Interviewer: The target is a FAS1 domain-containing protein from Coemansia: MASQYTFDSGAQGPPALSDVIGQEKSASIAIDAILRSEALVRALSGDSADFASGGGLTLLLPTNRAFQRLDELPADLEQAMARHFVPQALTRAQMAQGAVVSSYRGLAQLRFSAAADGRIYVQADGGGAPVEVRGAGTHASTGVLFLVDALL

The starting design is an 82-residue minibinder: MDLDELNEKEFEILREFGEEFAENIEEYKDKLSPASIRYLLRLKGTDDRKEFISVFRILAAFMDEEGIDLEEMFEEYYEENR

Predicted complex (target, then binder):
């Protein structure tokens, strides 16, 4: 197929998470799972009422390494991905101050913390060990994403 | 082929493909990463249809990194067994 689609030249805003998430090469498994869910795609695009009141979304995107290390695959991968969607925009400063938030649909309670060296960690209640929240984040018009090397 | 829209006959062909591939694991061990082997073994242990398809997709993603196009192999198997 050689056809090209013309983007709407009237669209002047910054890109949404849906526009940039594919650039995360290390998270292709999670991205594929997310893109198969209409609800999660709408969250990435800013088209979900469930994410409207929080000023944006925080996505804690599991890497392929997170899947490589799993002892047991979640029975429902869509729900597993949804646990990583926080219906509010968080900054690293808020995380360092010890934010406690619910993920989408209340699927997880997530607790953030900072180590003495400045690294930020997140841990789901009833889940495994704390997981590092890596990097400064990929910021978009609909929210921010960070990489994690374990499923929450 | 859209794995989410398989009818029962088509899904049974996918299951048979996965089981046959897993039974021949010794032919592939030198080519497969530990992650691929782990997911191949999970595929054998999966009874649930939705979970089976998810495991198959994850296995296919790891095998693609290893130069093996598992989805294309399934499509060829399917055409021979449809």
């Amino acid at each position: 197929m050689a056809s090209q689609y013309t983007f709407d030249s009237g669209a002047q805003g910054p890109p949404a998470l849906s526009d940039v998430i594919g650039q995360e090469k290390s998270a292709s498994i999670a991205i594929d799972a997310i893109l198969r869910s209409e609800a999660l795609v709408r969250a990435l695009s800013g088209d979900s009422a469930d994410f409207a009141s929080g000023g944006g979304l925080t996505l804690l995107l599991p890497t392929n390494r997170a899947f490589q290390r799993l002892d047991e695959l979640p029975a429902d991968l869509e729900q597993a991905m949804a646990r990583h969607f926080v219906p509010q925009a968080l900054t690293r400063a808020q995380m360092a101050q010890g934010a406690v938030v619910s993920s989408y649909r209340g699927l997880a309670q997530l607790r953030f913390s900072a180590a003495a060296d400045g690294r930020i960690y997140v841990q789901a209640d009833g889940g495994g060990a704390p997981v590092e929240v890596r990097g400064a984040g990929t910021h978009a018009s609909t929210g921010v994403l960070f990489l994690v090397d374990a499923l929450l | 082929m859209d794995l989410d829209e398989l009818n029962e006959k088509e899904f049974e062909i996918l299951r048979e493909f996965g089981e046959e591939f897993a039974e021949n694991i010794e032919e592939y061990k030198d080519k497969l990463s530990p992650a691929s082997i782990r997911y191949l073994l999970r595929l054998k242990g999966t009874d649930d249809r939705k979970e089976f398809i998810s495991v198959f997709r994850i296995l296919a993603a790891f095998m693609d990194e290893e130069g093996i196009d598992l989805e294309e192999m399934f499509e060829e198997y399917y055409e021979e067994n449809r």

How does it sit?

Designer: Its second and third helices form the interface. From helix 2, A35 rests against the target's Q68, while R38, Y39 and R42 hydrogen-bond to the target's backbone between F67 and D71. From helix 3, V55, I58, A61 and F62 cover a hydrophobic patch formed by the target's I29, F67 and L73. Every structure here is model-generated, and every binding effect is predicted from those interfaces, not measured.

Interviewer: With that design as the reference, what does the binder replacement A35->L do?

Designer: The variant is expected to be a weaker binder. Alanine fits against the target's Q68, whereas with leucine no reliable pose emerges. There may be too little room for the larger side chain.

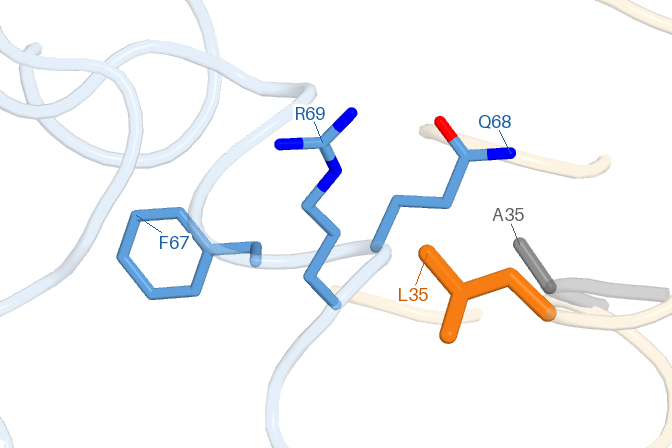
A35->L laid onto the reference pose near the target's F67, Q68 and R69, with the old side chain gray, the new one orange and target residues blue. The close-ups each come from a single predicted structure, whose polar contacts are dashed; the text follows the consensus of the predictions, so the two can differ.

Interviewer: And A61->W, on helix 3?

Designer: That is also expected to be a weaker binder. Alanine touches the target's I29, but the tryptophan variant cannot be placed with confidence. Its large, rigid ring may hold the helix away from the patch.

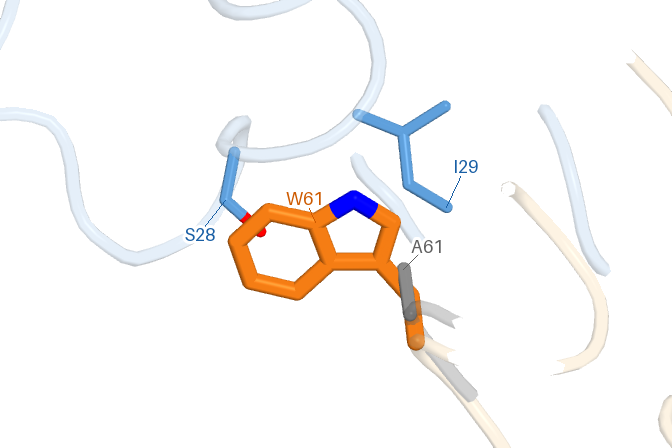
A61->W beside the target's S28 and I29.

Interviewer: What about D4->N with F62->L?

Designer: We expect a weaker binder, and its pose is uncertain. In the reference, D4 grazes the target's R36, and F62 lies against the target's I29, F67 and Q68. Losing the charge or the aromatic ring could matter, and this pair cannot separate them.

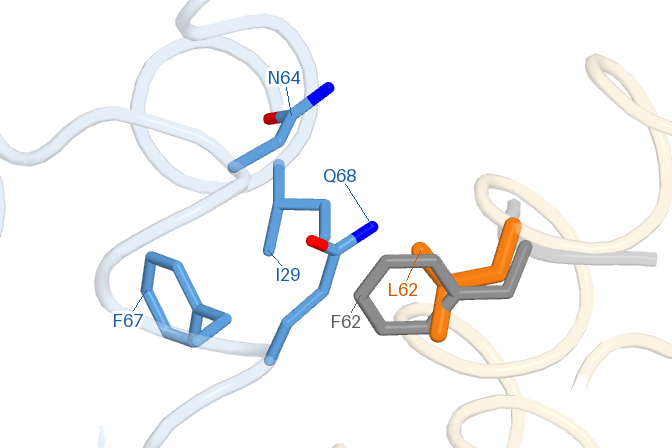
F62->L with the target's I29, N64, F67 and Q68.

Interviewer: How does K50->N fare?

Designer: A weaker binder is expected. Lysine forms a salt bridge with the target's D76, which short, neutral asparagine cannot reproduce. That may be why the model finds no convincing arrangement.

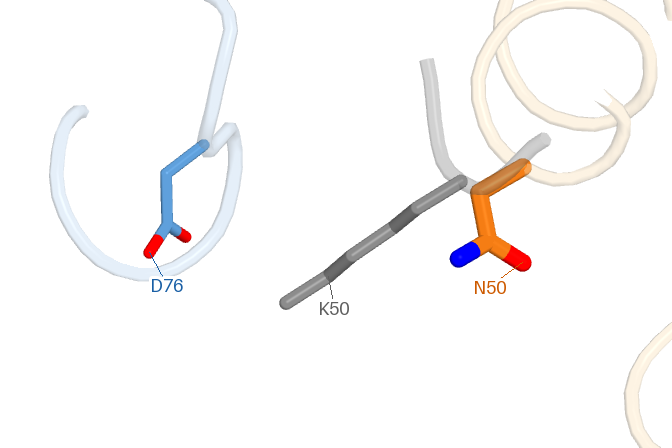
K50->N near the target's D76.

Interviewer: What happens with Y39->M?

Designer: It is expected to bind about as well, so the reference stays. Tyrosine's hydrogen bond to the backbone of the target's F67 gives way to methionine contact with the target's L73, and the pose shifts. The binder's R38 trades a backbone bond at the target's Q68 for one at D71, the binder's F62 backbone bonds to that Q68, and the K50 salt bridge goes. Gains and losses seem to cancel.

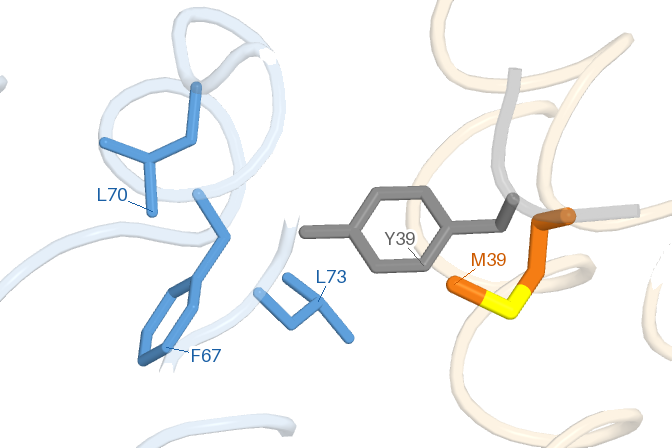
Y39->M among the target's F67, L70 and L73.

Interviewer: And F62->N?

Designer: Here the expectation is a weaker binder, with no dependable pose. A small polar amide replaces the ring that covers the target's I29, F67 and Q68. Since nothing else changes, this suggests the position needs hydrophobic bulk.

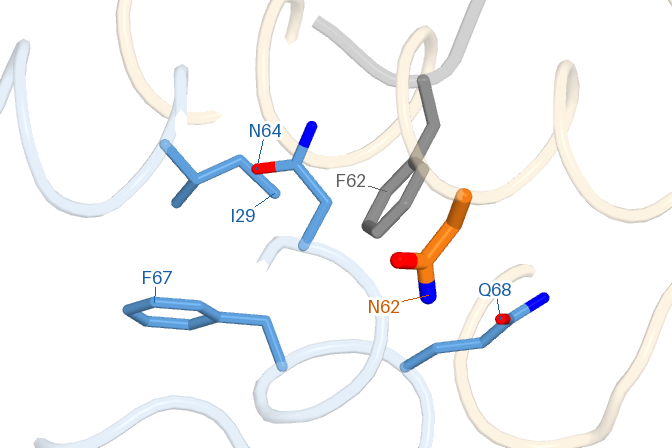
F62->N facing the target's I29, N64, F67 and Q68.

Interviewer: What does A61->V give?

Designer: A variant expected to be a much stronger binder, which becomes the reference. Valine touches the target's I29 just as alanine does, so no new partner explains the gain. I infer that its extra methyl groups fill a small gap that tryptophan overfills.

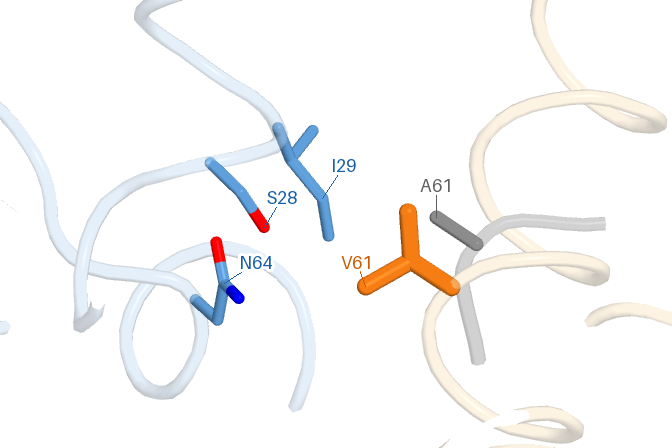
A61->V beside the target's S28, I29 and N64.

Interviewer: With V61 in place, what about R38->F?

Designer: That is expected to be a much weaker binder. Arginine donates a hydrogen bond to the backbone of the target's Q68. Phenylalanine's ring cannot, which plausibly explains why the variant has no trustworthy pose.

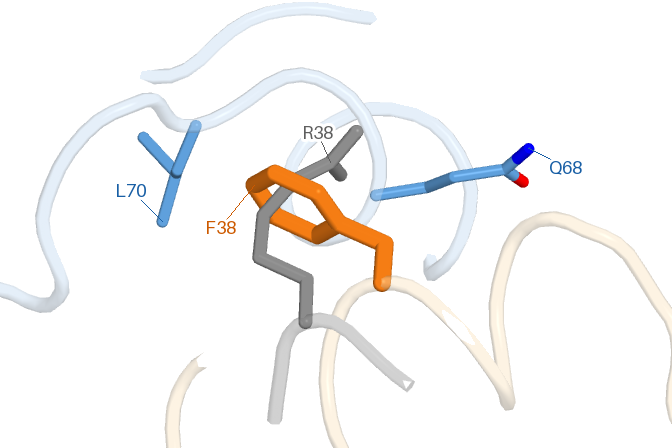
R38->F near the target's Q68 and L70.

Interviewer: And S54->A together with R57->L?

Designer: Together they are expected to make a weaker binder. Position 54 loses its faint contact with the target's L77. R57 lies against the target's R36 despite their like charges, while leucine only brushes that residue and D32. The binder's I58 also loses the target's F67. Reduced packing may outweigh any relief from repulsion, though neither replacement is isolated.

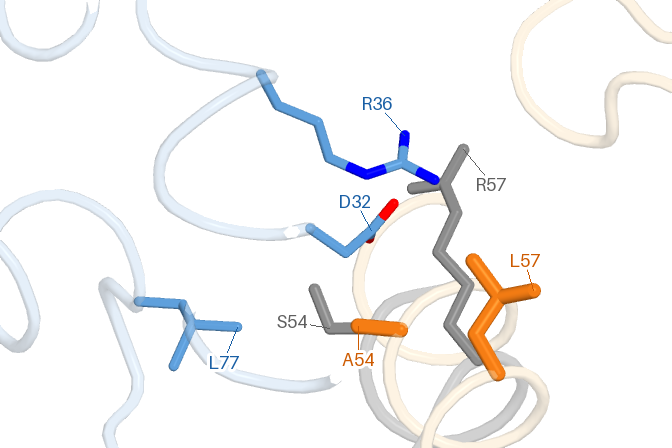
R57->L and S54->A with the target's D32, R36 and L77.

Interviewer: How does E51->L compare?

Designer: It is expected to be a stronger binder and takes over as the reference. Glutamate hardly reaches the target's A75, whereas leucine settles against both A75 and L73. A nonpolar side chain seems to suit this nonpolar part of the target's loop.

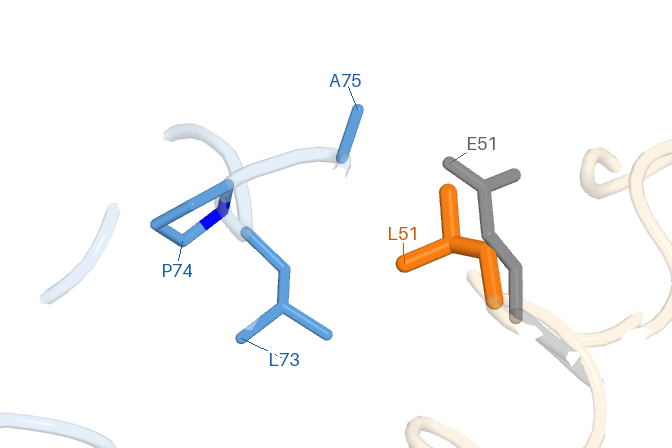
E51->L by the target's L73, P74 and A75.

Interviewer: What about Y39->F with R57->A?

Designer: The pair is expected to give a weaker binder. Without the hydroxyl, position 39 loses its bond to the target's F67 and leans on L73 instead, while A57 loses the target's R36. The binder's R42 swaps a backbone bond at the target's L70 for a salt bridge with E72, and the binder's V55 displaces L51 as a partner of the target's L73. Either replacement could be responsible.

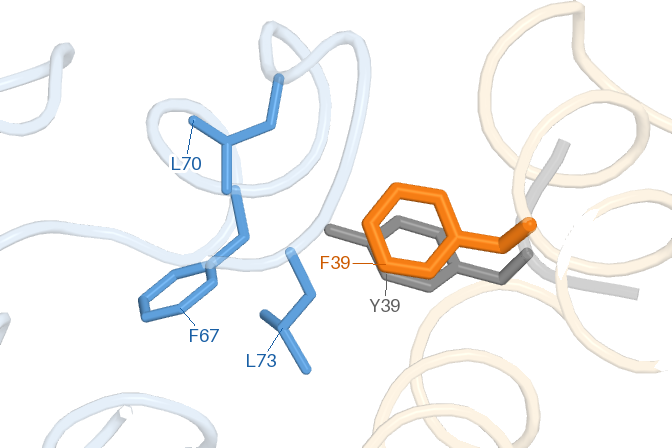
Y39->F with the target's F67, L70 and L73.

Interviewer: And K9->E with R42->Q?

Designer: We expect a stronger binder, and both replacements carry forward in the new reference. Arginine bonds to the target's backbone at L70 and D71; glutamine instead bonds to it at L73 and nestles against E72 and L73. Position 9, on helix 1, has no lasting target contact either way. The shorter amide may fit the loop better, but the credit belongs to the pair.

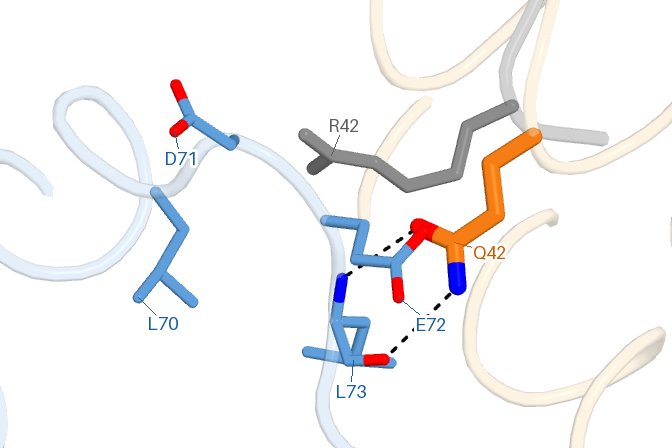
R42->Q along the target's L70, D71, E72 and L73.

Interviewer: What does S54->N do?

Designer: It is expected to be an equally good binder, leaving the reference unchanged. Serine skims the target's L73 and L77, and asparagine meets L77 more fully. A polar amide probably gains little from touching leucine.

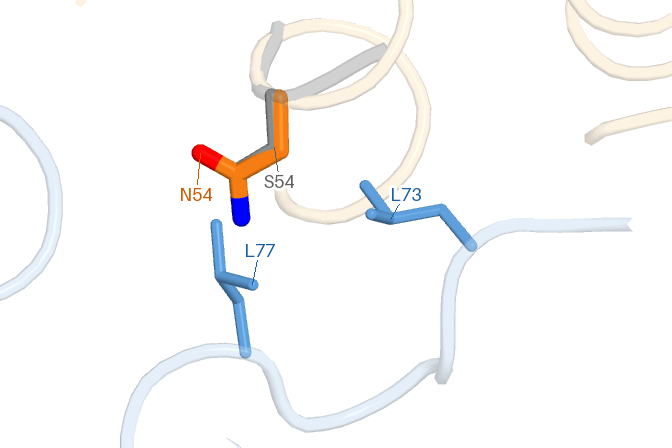
S54->N near the target's L73 and L77.

Interviewer: What about Y39->E with L51->Y?

Designer: A much weaker binder is expected, with no credible pose. In the reference, Y39 bonds to the target's F67 and contacts F67 and L73, while L51 touches the target's A75. Glutamate would bring negative charge near the target's acidic D71 and E72, and tyrosine might crowd the loop. Either could contribute.

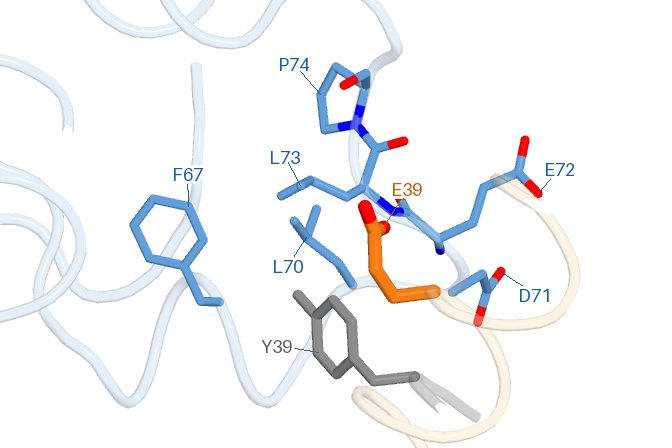
Y39->E laid onto the reference pose, with the target's F67 and L70 through P74.

Interviewer: And Y39->F with F56->L?

Designer: This is expected to be a comparable binder, so the reference holds. Phenylalanine gives up the bond to the target's F67 but lies along L70, E72 and L73. Position 56 stays out of steady contact. As with methionine, nonpolar contact seems to compensate at 39. That casts suspicion on R57->A in the earlier pair, although the reference differs.

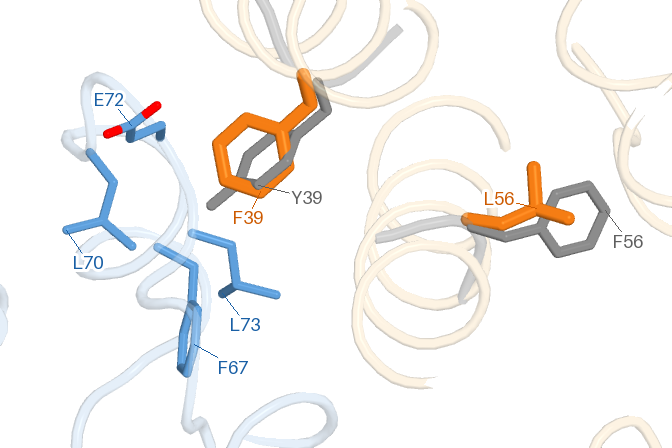
Y39->F and F56->L with the target's F67, L70, E72 and L73.

Interviewer: How about Y39->H with S54->V?

Designer: That variant is expected to be a much weaker binder. The pose shifts, with histidine bonding to the target's backbone at L70 instead of F67 and touching E72 and L73. Like serine, valine makes only glancing contacts, now with the target's P74, A75 and L77. These contacts explain neither the size of the loss nor which replacement causes it.

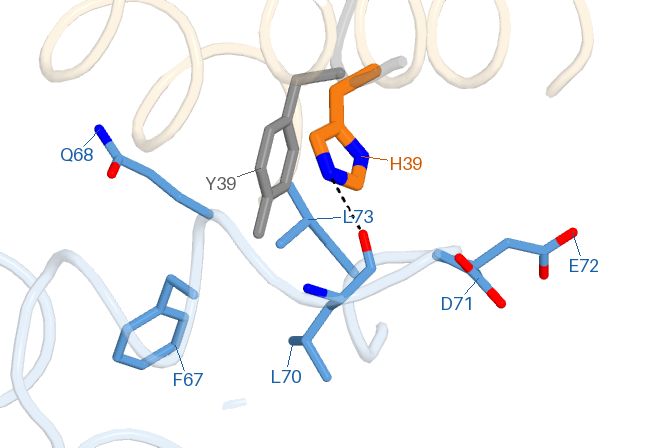
Y39->H among the target's F67, Q68 and L70 through L73.

Interviewer: And Y39->R with F62->S?

Designer: Again we expect a much weaker binder, and its placement is unresolved. Both rings that contact the target's F67 are gone, one replaced by a charge and the other by a small polar group. This fits the asparagine result at 62, though their shares are unknown.

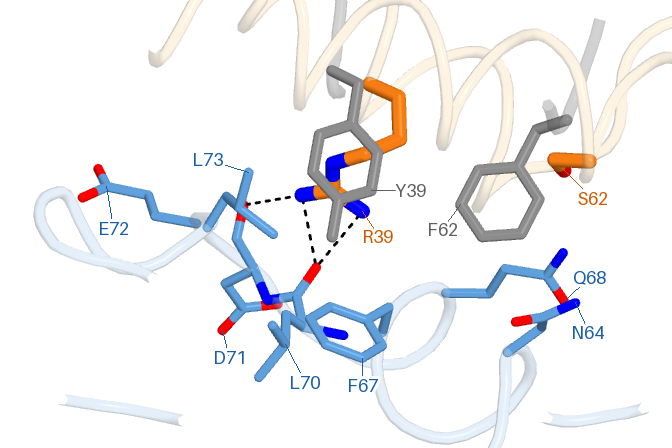
Y39->R and F62->S with the target's N64, F67, Q68 and L70 through L73.

Interviewer: What does E65->Y do?

Designer: It is expected to be neither a stronger nor a weaker binder, and is not kept. Glutamate has no stable target contact, while tyrosine hydrogen-bonds to the target's N64. A bond at the rim may add little because water can satisfy the same groups.

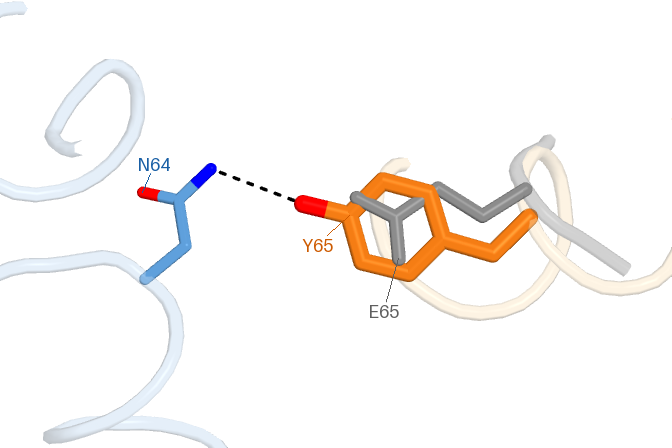
E65->Y beside the target's N64.

Interviewer: Which design is best overall?

Designer: The one carrying K9->E, R42->Q, E51->L and A61->V. It has a confidently modelled interface and is expected to be a much stronger binder than the start: MDLDELNEEEFEILREFGEEFAENIEEYKDKLSPASIRYLLQLKGTDDRKLFISVFRILAVFMDEEGIDLEEMFEEYYEENR

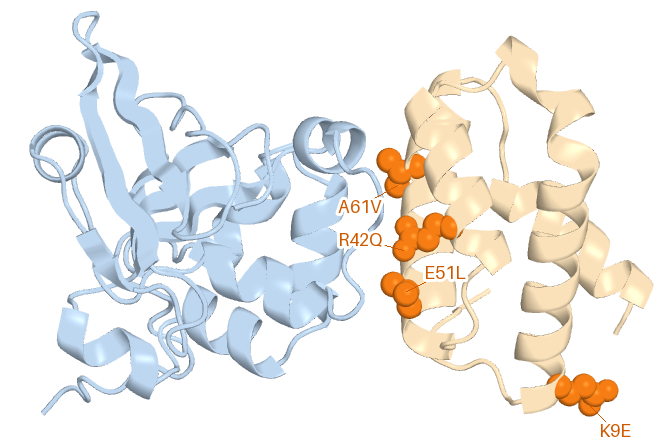
The final complex, with the target pale blue, the binder pale orange and side chains that differ from the start as orange spheres.

Interviewer: So what does this target want from a binder?

Designer: The predictions favor well-fitted hydrophobic cover for the target's I29, F67 and L73, supplied by the binder's V55, I58, V61 and F62. Valine suits 61, phenylalanine suits 62, and leucine at 51 extends that cover to the target's A75. They also favor hydrogen bonds to the target's backbone from arginine at 38 and glutamine at 42, the latter seen only alongside E9. Position 39 accepts tyrosine or a sizeable nonpolar side chain.

They favor keeping K50, although its salt bridge is absent from the final model. More tentatively, they support R57 and D4, which meet the target's R36, D4 through a salt bridge. They argue against leucine at 35, tryptophan at 61, phenylalanine at 38, small polar residues at 62 and, from paired replacements only, charged residues or histidine at 39.